Reshaping a minibinder against an Armillaria repeat protein

The starting design was a minibinder of 78 residues whose three helices lay against the largely helical surface of tetratricopeptide repeat protein 29 from Armillaria. All structures were predicted by computer, and each effect reflects a computed rating of the interface rather than a measurement.

Target sequence, possibly a single domain of the protein: MQIFEDIGNSFGVAQCLQCLGDILQITNQYSAATINLKKAMKIFEGIGDSFGIVQCIQSLGDILRMTNQYSKATIKLEIAMHMFEDTDDFLGVAQCLQNLGDILRMTNQYSAATVKLKKAIKIFEDIGDSLGIAQCIRSLGDILQMTNQYSEATIKLEMAMQMFEDIDDSLGVAQCLQSLGNILRMTYQYSKATVKLEKTMQMFENIDNSLGAAQCLQSLGNILQMTSQYSAATVKLEKAM

Starting binder sequence: SPTYSELASQLRREIIELLRDFRKENPDGSDDAPKRRFYQEKQRILQVYRHRLEQVDPDDDDDDDAIEELARELLRIA

Modelled complex:
Amino acid sequence: MQIFEDIGNSFGVAQCLQCLGDILQITNQYSAATINLKKAMKIFEGIGDSFGIVQCIQSLGDILRMTNQYSKATIKLEIAMHMFEDTDDFLGVAQCLQNLGDILRMTNQYSAATVKLKKAIKIFEDIGDSLGIAQCIRSLGDILQMTNQYSEATIKLEMAMQMFEDIDDSLGVAQCLQSLGNILRMTYQYSKATVKLEKTMQMFENIDNSLGAAQCLQSLGNILQMTSQYSAATVKLEKAM
Amino acid sequence: SPTYSELASQLRREIIELLRDFRKENPDGSDDAPKRRFYQEKQRILQVYRHRLEQVDPDDDDDDDAIEELARELLRIA
Repeated sequence: MQIFEDIGNSFGVAQCLQCLGDILQITNQYSAATINLKKAMKIFEGIGDSFGIVQCIQSLGDILRMTNQYSKATIKLEIAMHMFEDTDDFLGVAQCLQNLGDILRMTNQYSAATVKLKKAIKIFEDIGDSLGIAQCIRSLGDILQMTNQYSEATIKLEMAMQMFEDIDDSLGVAQCLQSLGNILRMTYQYSKATVKLEKTMQMFENIDNSLGAAQCLQSLGNILQMTSQYSAATVKLEKAM
Repeated sequence: SPTYSELASQLRREIIELLRDFRKENPDGSDDAPKRRFYQEKQRILQVYRHRLEQVDPDDDDDDDAIEELARELLRIA
């Protein structure tokens, strides 16, 4: 942004560009976020501000993760994690471990993802970060679901859901309910799955989360398709008798 | 439950106030301890809102007027 170029205060300009980039990243404006974070990082590098540098690297790594550039994201997040380790920034380390674990989960490396997420949970517990704990437990529940360990997945997801409720995190609760509804669908409990997914869809709509609502609709459609197929098979068998 | 727009506004307000409070006392960024606390608190705020706004459709990636307004507000702090 050219506005910042006229100030002449290098540290202040870099902070403003970084904060702008961070806000843009959180609001899913990844292209604009990347531009501003790279500008901020170049300034921080020029003045030798290692705190500013590592924060930019972490933010850029997270943007790469959200845009499915997993190899590049892993490089950035490992660099940031080692920088945080060198300064005993435990929150930074745990956040990098969490994001690395989520990359491994998204790339079907479930055993490695579990290792990263458990390490992150230990650190989040040590520093008292309830949101970080809940997010990591939900991710472990999702891994268990993807590996067909439905009983263990249900336990983890119910635990994470209670933790999200305790901190008034409606999105976290909705995400746990969505996963639980899908477990019910995958275990052929279609009536229960329908009830839970319809409730979950309403929760996503109440917070304007269109993607979550659409995913619930897709799962509900899958239930209808499977139920219609069973109905059709039953009618044919009855006619043969 | 807060809407996406309400959460986005809350995020902006929290980051702007954190930056304003830090800049008031630390204009040069010469002290590592206050600077470390600023970045740690910012990352806690970002963690909360990143989660809450995850998977939500952006309002408009090409809304240059909104981005420029935010940039001007941040500039007033520097």

On the binder's first helix, Leu11, Ile15 and Leu19 covered a hydrophobic strip formed by target Cys19, Ile23 and Ile26. The third helix laid Leu70, Leu74 and Leu75 on neighboring nonpolar surface near the target's N-terminus. The second helix crossed more polar ground, including target Gln18, Asp22, Gln55 and Asp62, and the loop after it reached target Leu211. Each trial was compared with the parent, meaning the best design up to that point.

Trial 1, Lys42Ala, was strongly disfavored by the calculation. In the parent, this second-helix lysine formed a hydrogen bond with target Gln18 and a salt bridge with target Asp22. Alanine can make neither, and the variant could not be placed reliably on the target. Leaving these polar groups without a partner is a plausible cause.

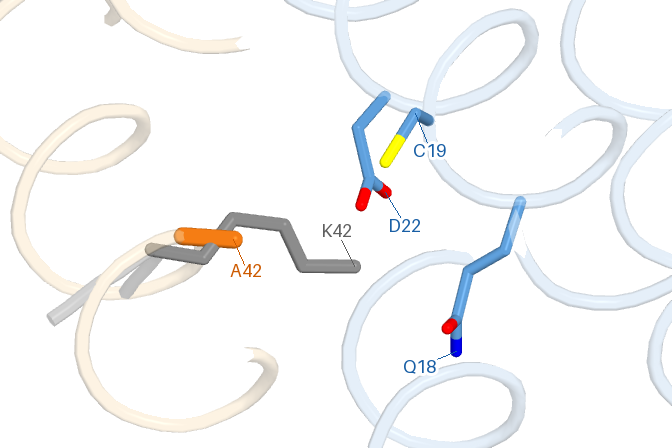
Lys42Ala is overlaid on the parent's pose near target Gln18, Cys19 and Asp22, with the old side chain gray, the new one orange and target residues blue. In every panel, a dashed line is a polar contact in that particular model; the text counts only contacts that most of the models share.

In trial 2, Gln55Gly outperformed the parent in silico. The binder's loop glutamine had rested against target Leu211, whereas glycine made backbone-to-backbone hydrogen bonds with target Ser210 and Leu211. Glycine allows unusual backbone angles and a close approach, which probably let the two main chains pair. Binder Gln47 also gained a hydrogen bond to target Gln135. This variant became the parent.

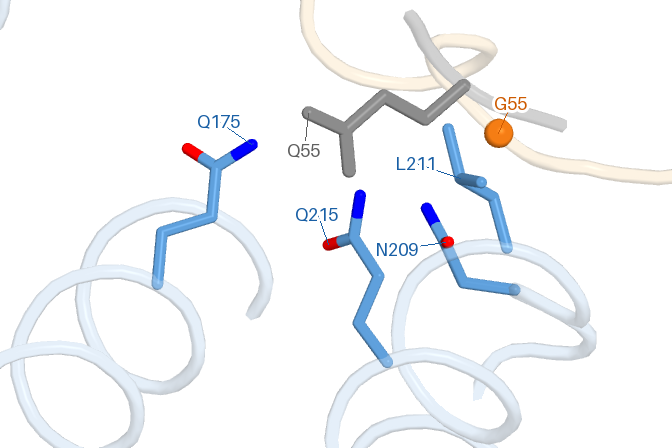
Gln55Gly is shown with target Gln175, Asn209, Leu211 and Gln215.

Trial 3, Leu75Met, left predicted binding about the same. On the third helix, methionine touched target Ile3, Phe4 and Ile7 just as leucine had, so one hydrophobic side chain apparently stood in for the other. Leucine stayed.

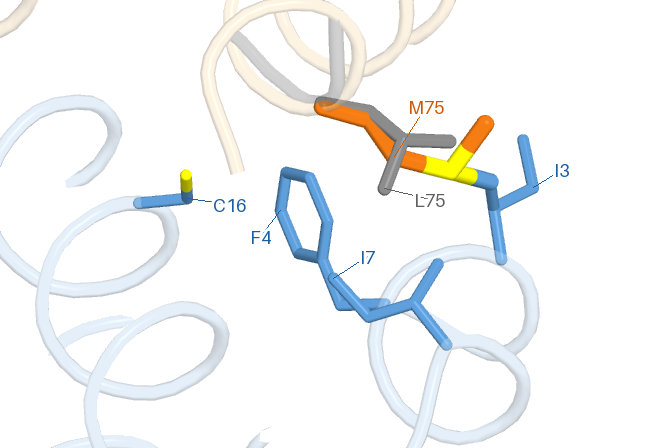
Leu75Met is shown beside target Ile3, Phe4, Ile7 and Cys16.

With Arg23Lys + Arg36Leu + Lys42Asp + Glu68Arg in trial 4, predicted binding was far weaker, and no dependable arrangement of the complex emerged. In the parent, Arg23 had hydrogen-bonded to target Gln15, Arg36 had met target Phe51 and the backbone of Thr87, and Glu68 had no lasting contact. Aspartate at binder position 42 would face target Asp22 with a like charge. Repulsion there is a reasonable suspect, although the four replacements were not separated.

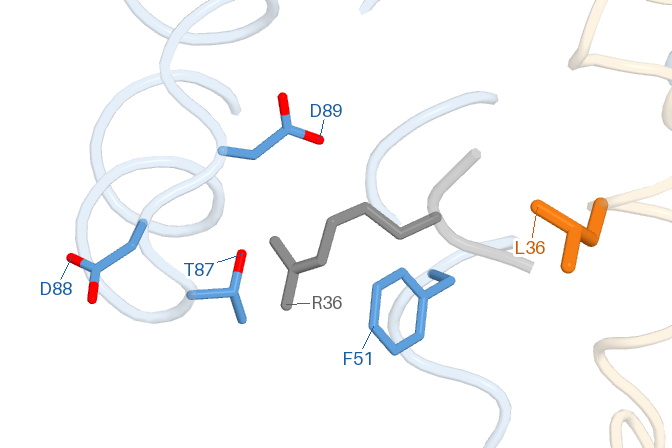
Arg36Leu is overlaid on the parent's pose near target Phe51, Thr87, Asp88 and Asp89.

Trial 5, Arg36Lys + Gln43Arg + Pro58Glu + Ala71Met, was favored by the calculation. On the second helix, Arg43 kept glutamine's hydrogen bond to target Gln55, lay against target Phe84 and Gln95, and added a salt bridge with target Asp89. Binder Lys36 retained the old arginine's contacts while also reaching target Asp89 and the backbone of Asp88. In the loop, Glu58 hydrogen-bonded to target Asn28, where proline had lacked a steady partner, and Met71 on the third helix only grazed the target.

Fuller engagement of the acidic target loop around Asp89 may explain the gain, but no single replacement can be credited. All four were carried forward, joining Gln55Gly in the new parent.

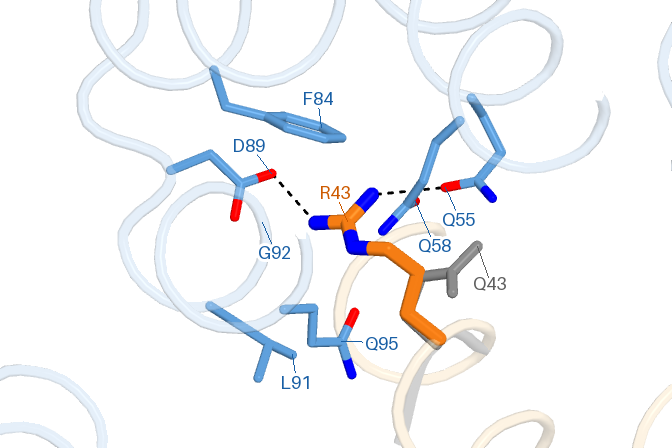
Gln43Arg is shown among target Gln55, Phe84, Asp89 and Gln95.

Ile67Asn, in trial 6, performed on a par with the parent in silico and was not kept. This third-helix position traded nonpolar contact with target Leu24 for a hydrogen bond to target Gln29. Elsewhere, binder Thr3 gained a hydrogen bond to target Asp208 while binder Lys42 lost its bond to target Gln18. The gains and losses may have balanced.

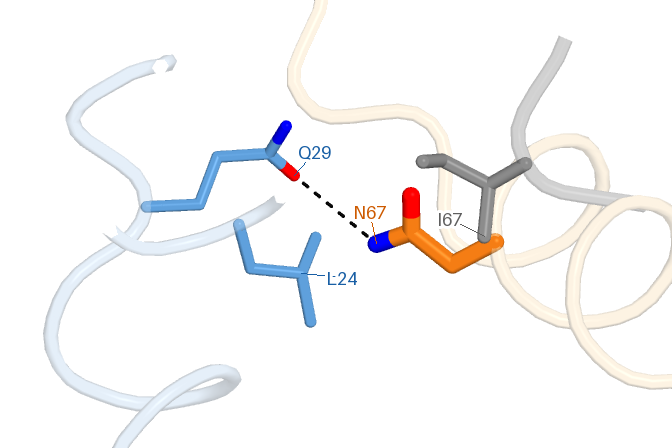
Ile67Asn is shown with target Leu24 and Gln29.

Trial 7 combined Leu11Ala + Arg12Lys + Phe22Leu + Asp28Ser and underperformed in silico. On the first helix, Leu11 had covered target Ile23 and Ile26, but alanine scarcely reached Ile26. Likewise, Phe22 had lain against target Phe11 and Gln15, while leucine only brushed Gln15. Binder Lys12 preserved the contact with target Ile23, and loop position 28 had little contact to lose. Thinner coverage of the hydrophobic strip is a likely explanation, though the loss cannot be assigned to one replacement.

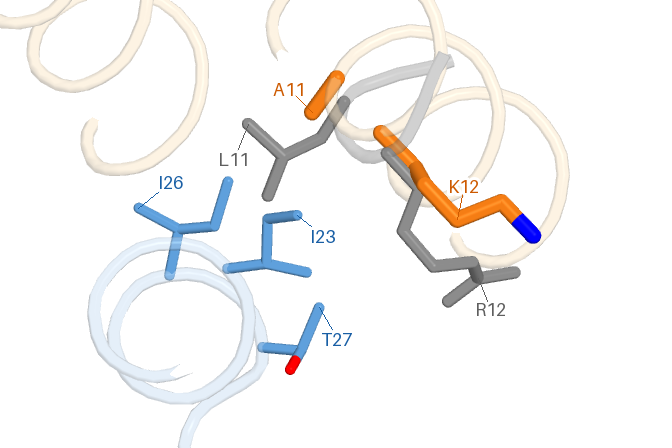
Leu11Ala and Arg12Lys are shown against target Ile23, Ile26 and Thr27.

In trial 8, Asp28Glu + Lys36Ala + Lys42Gln + Leu75Tyr was neither favored nor disfavored, and the parent stood. Binder Gln42 gave up the salt bridge to target Asp22 but hydrogen-bonded to target Gln18 and Gln55. Ala36 kept only the contact with target Phe51, Tyr75 occupied leucine's patch, and Glu28 remained peripheral. Set beside trials 1 and 4, this suggests that binder position 42 needed a side chain able to donate hydrogen bonds more than it needed a positive charge, at least in this background.

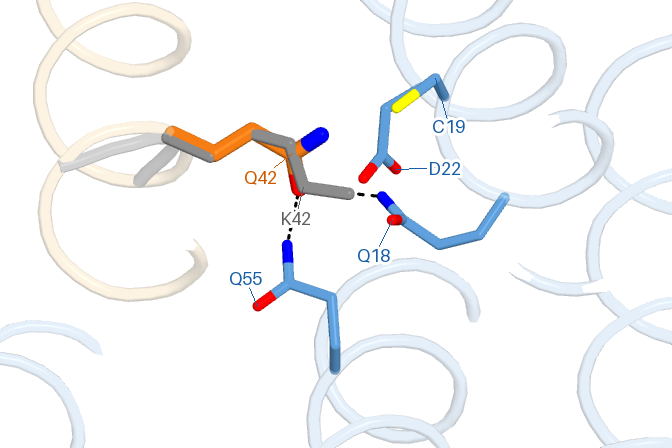
Lys42Gln is shown with target Gln18, Cys19, Asp22 and Gln55.

Trial 9, Gln47Arg, made no appreciable difference to predicted binding and was set aside. The second-helix glutamine's hydrogen bond to target Gln135 gave way to a salt bridge with target Asp129. Charged groups must shed some water to pair, so a salt bridge need not improve on the hydrogen bond it displaces.

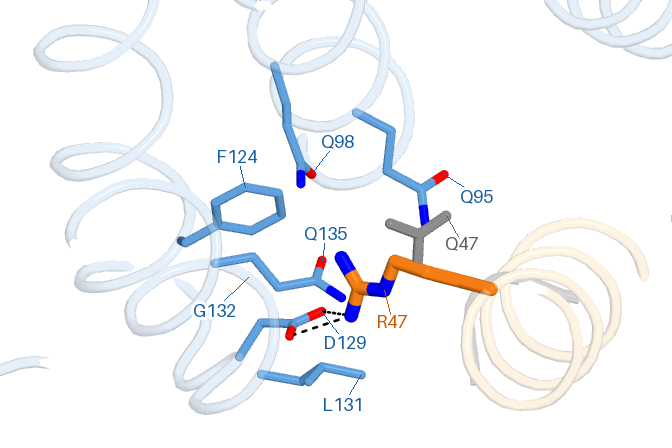
Gln47Arg is shown near target Asp129, Leu131 and Gln135.

Asp57Pro, in trial 10, roughly matched the parent in silico. The loop aspartate had hydrogen-bonded to target Ser210, and proline simply rested against that serine. Either the bond contributed little or proline's rigidity made up for it. Aspartate was retained.

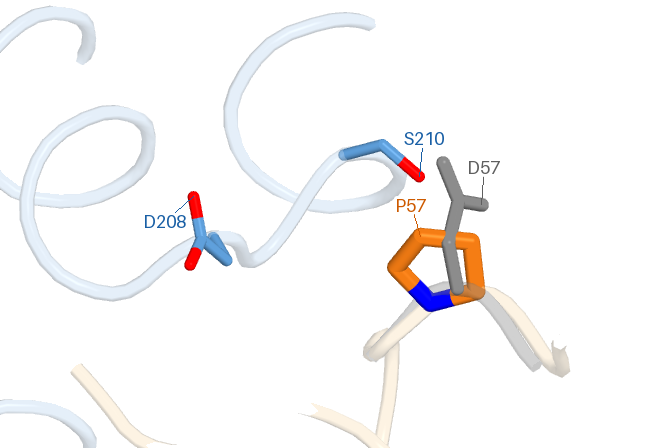
Asp57Pro is shown beside target Asp208 and Ser210.

For Glu54Met in trial 11, the calculation showed no real preference, and the parent remained. Both residues hydrogen-bonded to target Asn209 through a backbone contact, which probably explains why this loop position was indifferent to its side chain.

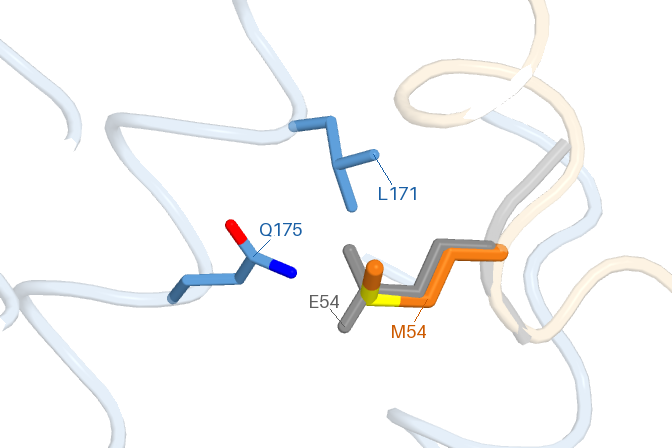
Glu54Met is shown near target Leu171 and Gln175.

Trial 12, Phe22Asn + Asp28Phe + Leu75Met + Ala78Leu, left predicted binding essentially unchanged and was not adopted. At the binder's C-terminus, Leu78 settled against target Phe4, Ile7, Gly12 and Cys16, a surface alanine had hardly reached. Phe28 met target Asn9, and Met75 kept leucine's contacts. Meanwhile, Asn22 hydrogen-bonded to target Gln15 but surrendered the aromatic contact with target Phe11. Added burial in one place may have offset its loss in another.

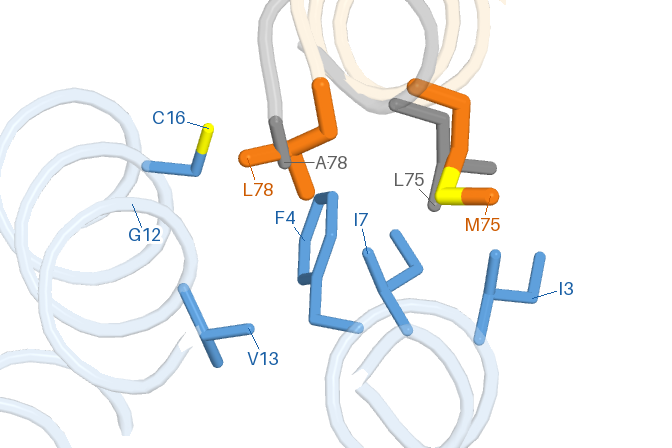
Ala78Leu and Leu75Met are shown with target Ile3, Phe4, Ile7, Gly12 and Cys16.

In trial 13, Leu75Ile came out about level with the parent in silico and was not carried forward. Isoleucine held on to target Ile3 and Phe4 but lost Ile7, which binder Ala78 picked up. Together with the methionine and tyrosine variants, this suggests a patch that accepted hydrophobic side chains of several shapes.

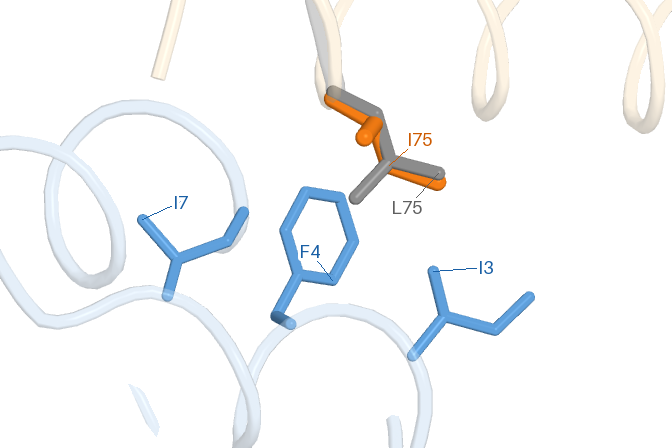
Leu75Ile is shown against target Ile3, Phe4 and Ile7.

Trial 14, Arg43Lys, was neutral in the calculation, so arginine stayed. Lysine preserved the hydrogen bond to target Gln55 and the salt bridge with target Asp89, while its aliphatic stem shifted from target Phe84 toward Leu91 and Gly92. Nearby, binder Gln40 lost its contacts with target Asp89 and Leu91. A long, positively charged side chain seemed to matter more here than the exact packing.

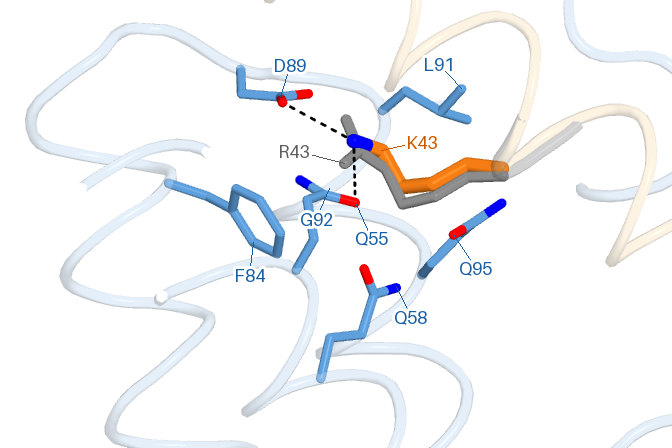
Arg43Lys is shown among target Gln55, Phe84, Asp89, Leu91 and Gln95.

With Arg23Leu + Arg44His + Asp57Glu + Ala78Val in trial 15, predicted binding hardly moved, and the parent was kept. Two marginal binder positions made firmer contact, Leu23 with target Phe11 and Val78 with target Ile7, Asn9 and Gly12. However, His44 lost arginine's contact with target Leu91, and Glu57 lost aspartate's hydrogen bond to target Ser210. These changes may have cancelled, or each may have mattered little.

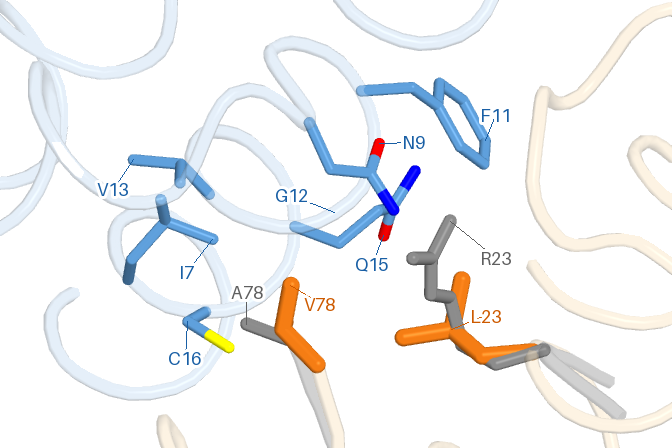
Ala78Val and Arg23Leu are shown with target Ile7, Asn9, Phe11, Gly12 and Gln15.

Trial 16, Pro27Ile + Asp32Met + Arg43His + Ile67Met, was disfavored by the calculation. The replacements at binder positions 27, 32 and 67 kept their predecessors' contacts. His43 hydrogen-bonded to target Gln55 and Gln95 but lacked the salt bridge to target Asp89, and binder Lys36 lost its bonds to the target backbone at Thr87 and Asp88. Histidine is shorter than arginine and mostly uncharged, so a looser hold on this acidic loop is a plausible cause, although the other replacements may have contributed.

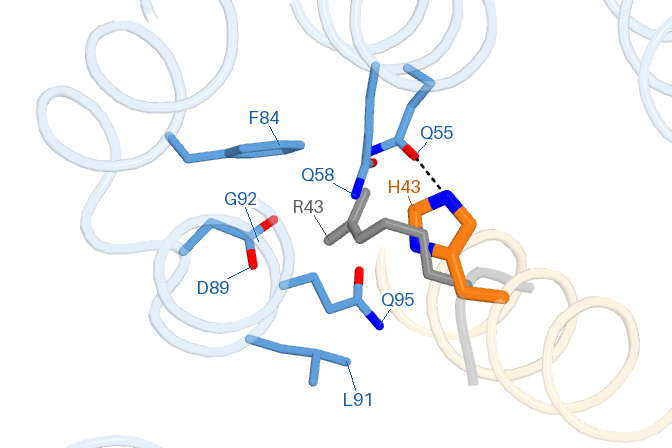
Arg43His is shown among target Gln55, Phe84, Asp89 and Gln95.

The best design overall came from trial 5 and carried Arg36Lys + Gln43Arg + Gln55Gly + Pro58Glu + Ala71Met. Its predicted binding was stronger than that of the starting design, and its interface was modelled with confidence.

Final binder sequence: SPTYSELASQLRREIIELLRDFRKENPDGSDDAPKKRFYQEKRRILQVYRHRLEGVDEDDDDDDDAIEELMRELLRIA

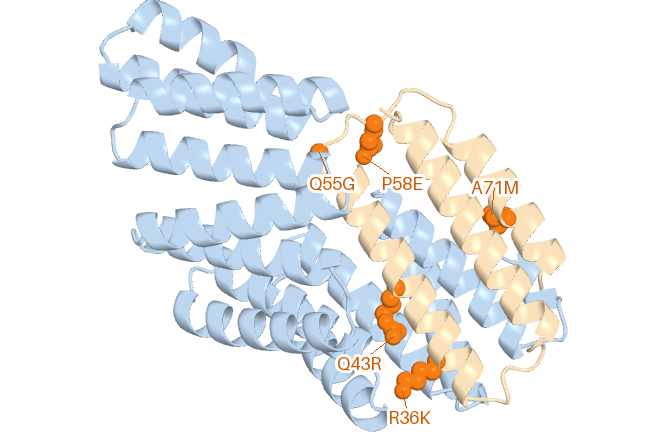
The final complex is shown with the target pale blue, the binder pale orange and the side chains that differ from the start as orange spheres.

Against this target, the predictions favored a binder that combined hydrophobic coverage with well-placed polar groups. Binder Leu11, Ile15, Leu19, Leu70 and Leu74 supplied the coverage over the target helix from Cys16 to Ile26, although only Leu11 was varied, and only in combination. On the second helix, the preferred pattern was a hydrogen-bond donor at position 42, lysine or glutamine, near target Gln18 and Asp22, and a long cation at position 43, arginine or lysine, reaching target Asp89. Glycine at binder position 55, pairing with the target backbone at Ser210 and Leu211, was the only gain traced to a single replacement.

Binder position 75 accepted varied hydrophobic side chains, and positions 47, 54, 57 and 67 tolerated changes without benefit. The predictions argued against alanine at binder position 42. With less certainty, because these came in groups, they also argued against an acid at 42, histidine at 43, and shrinking the side chains at 11 and 22 together.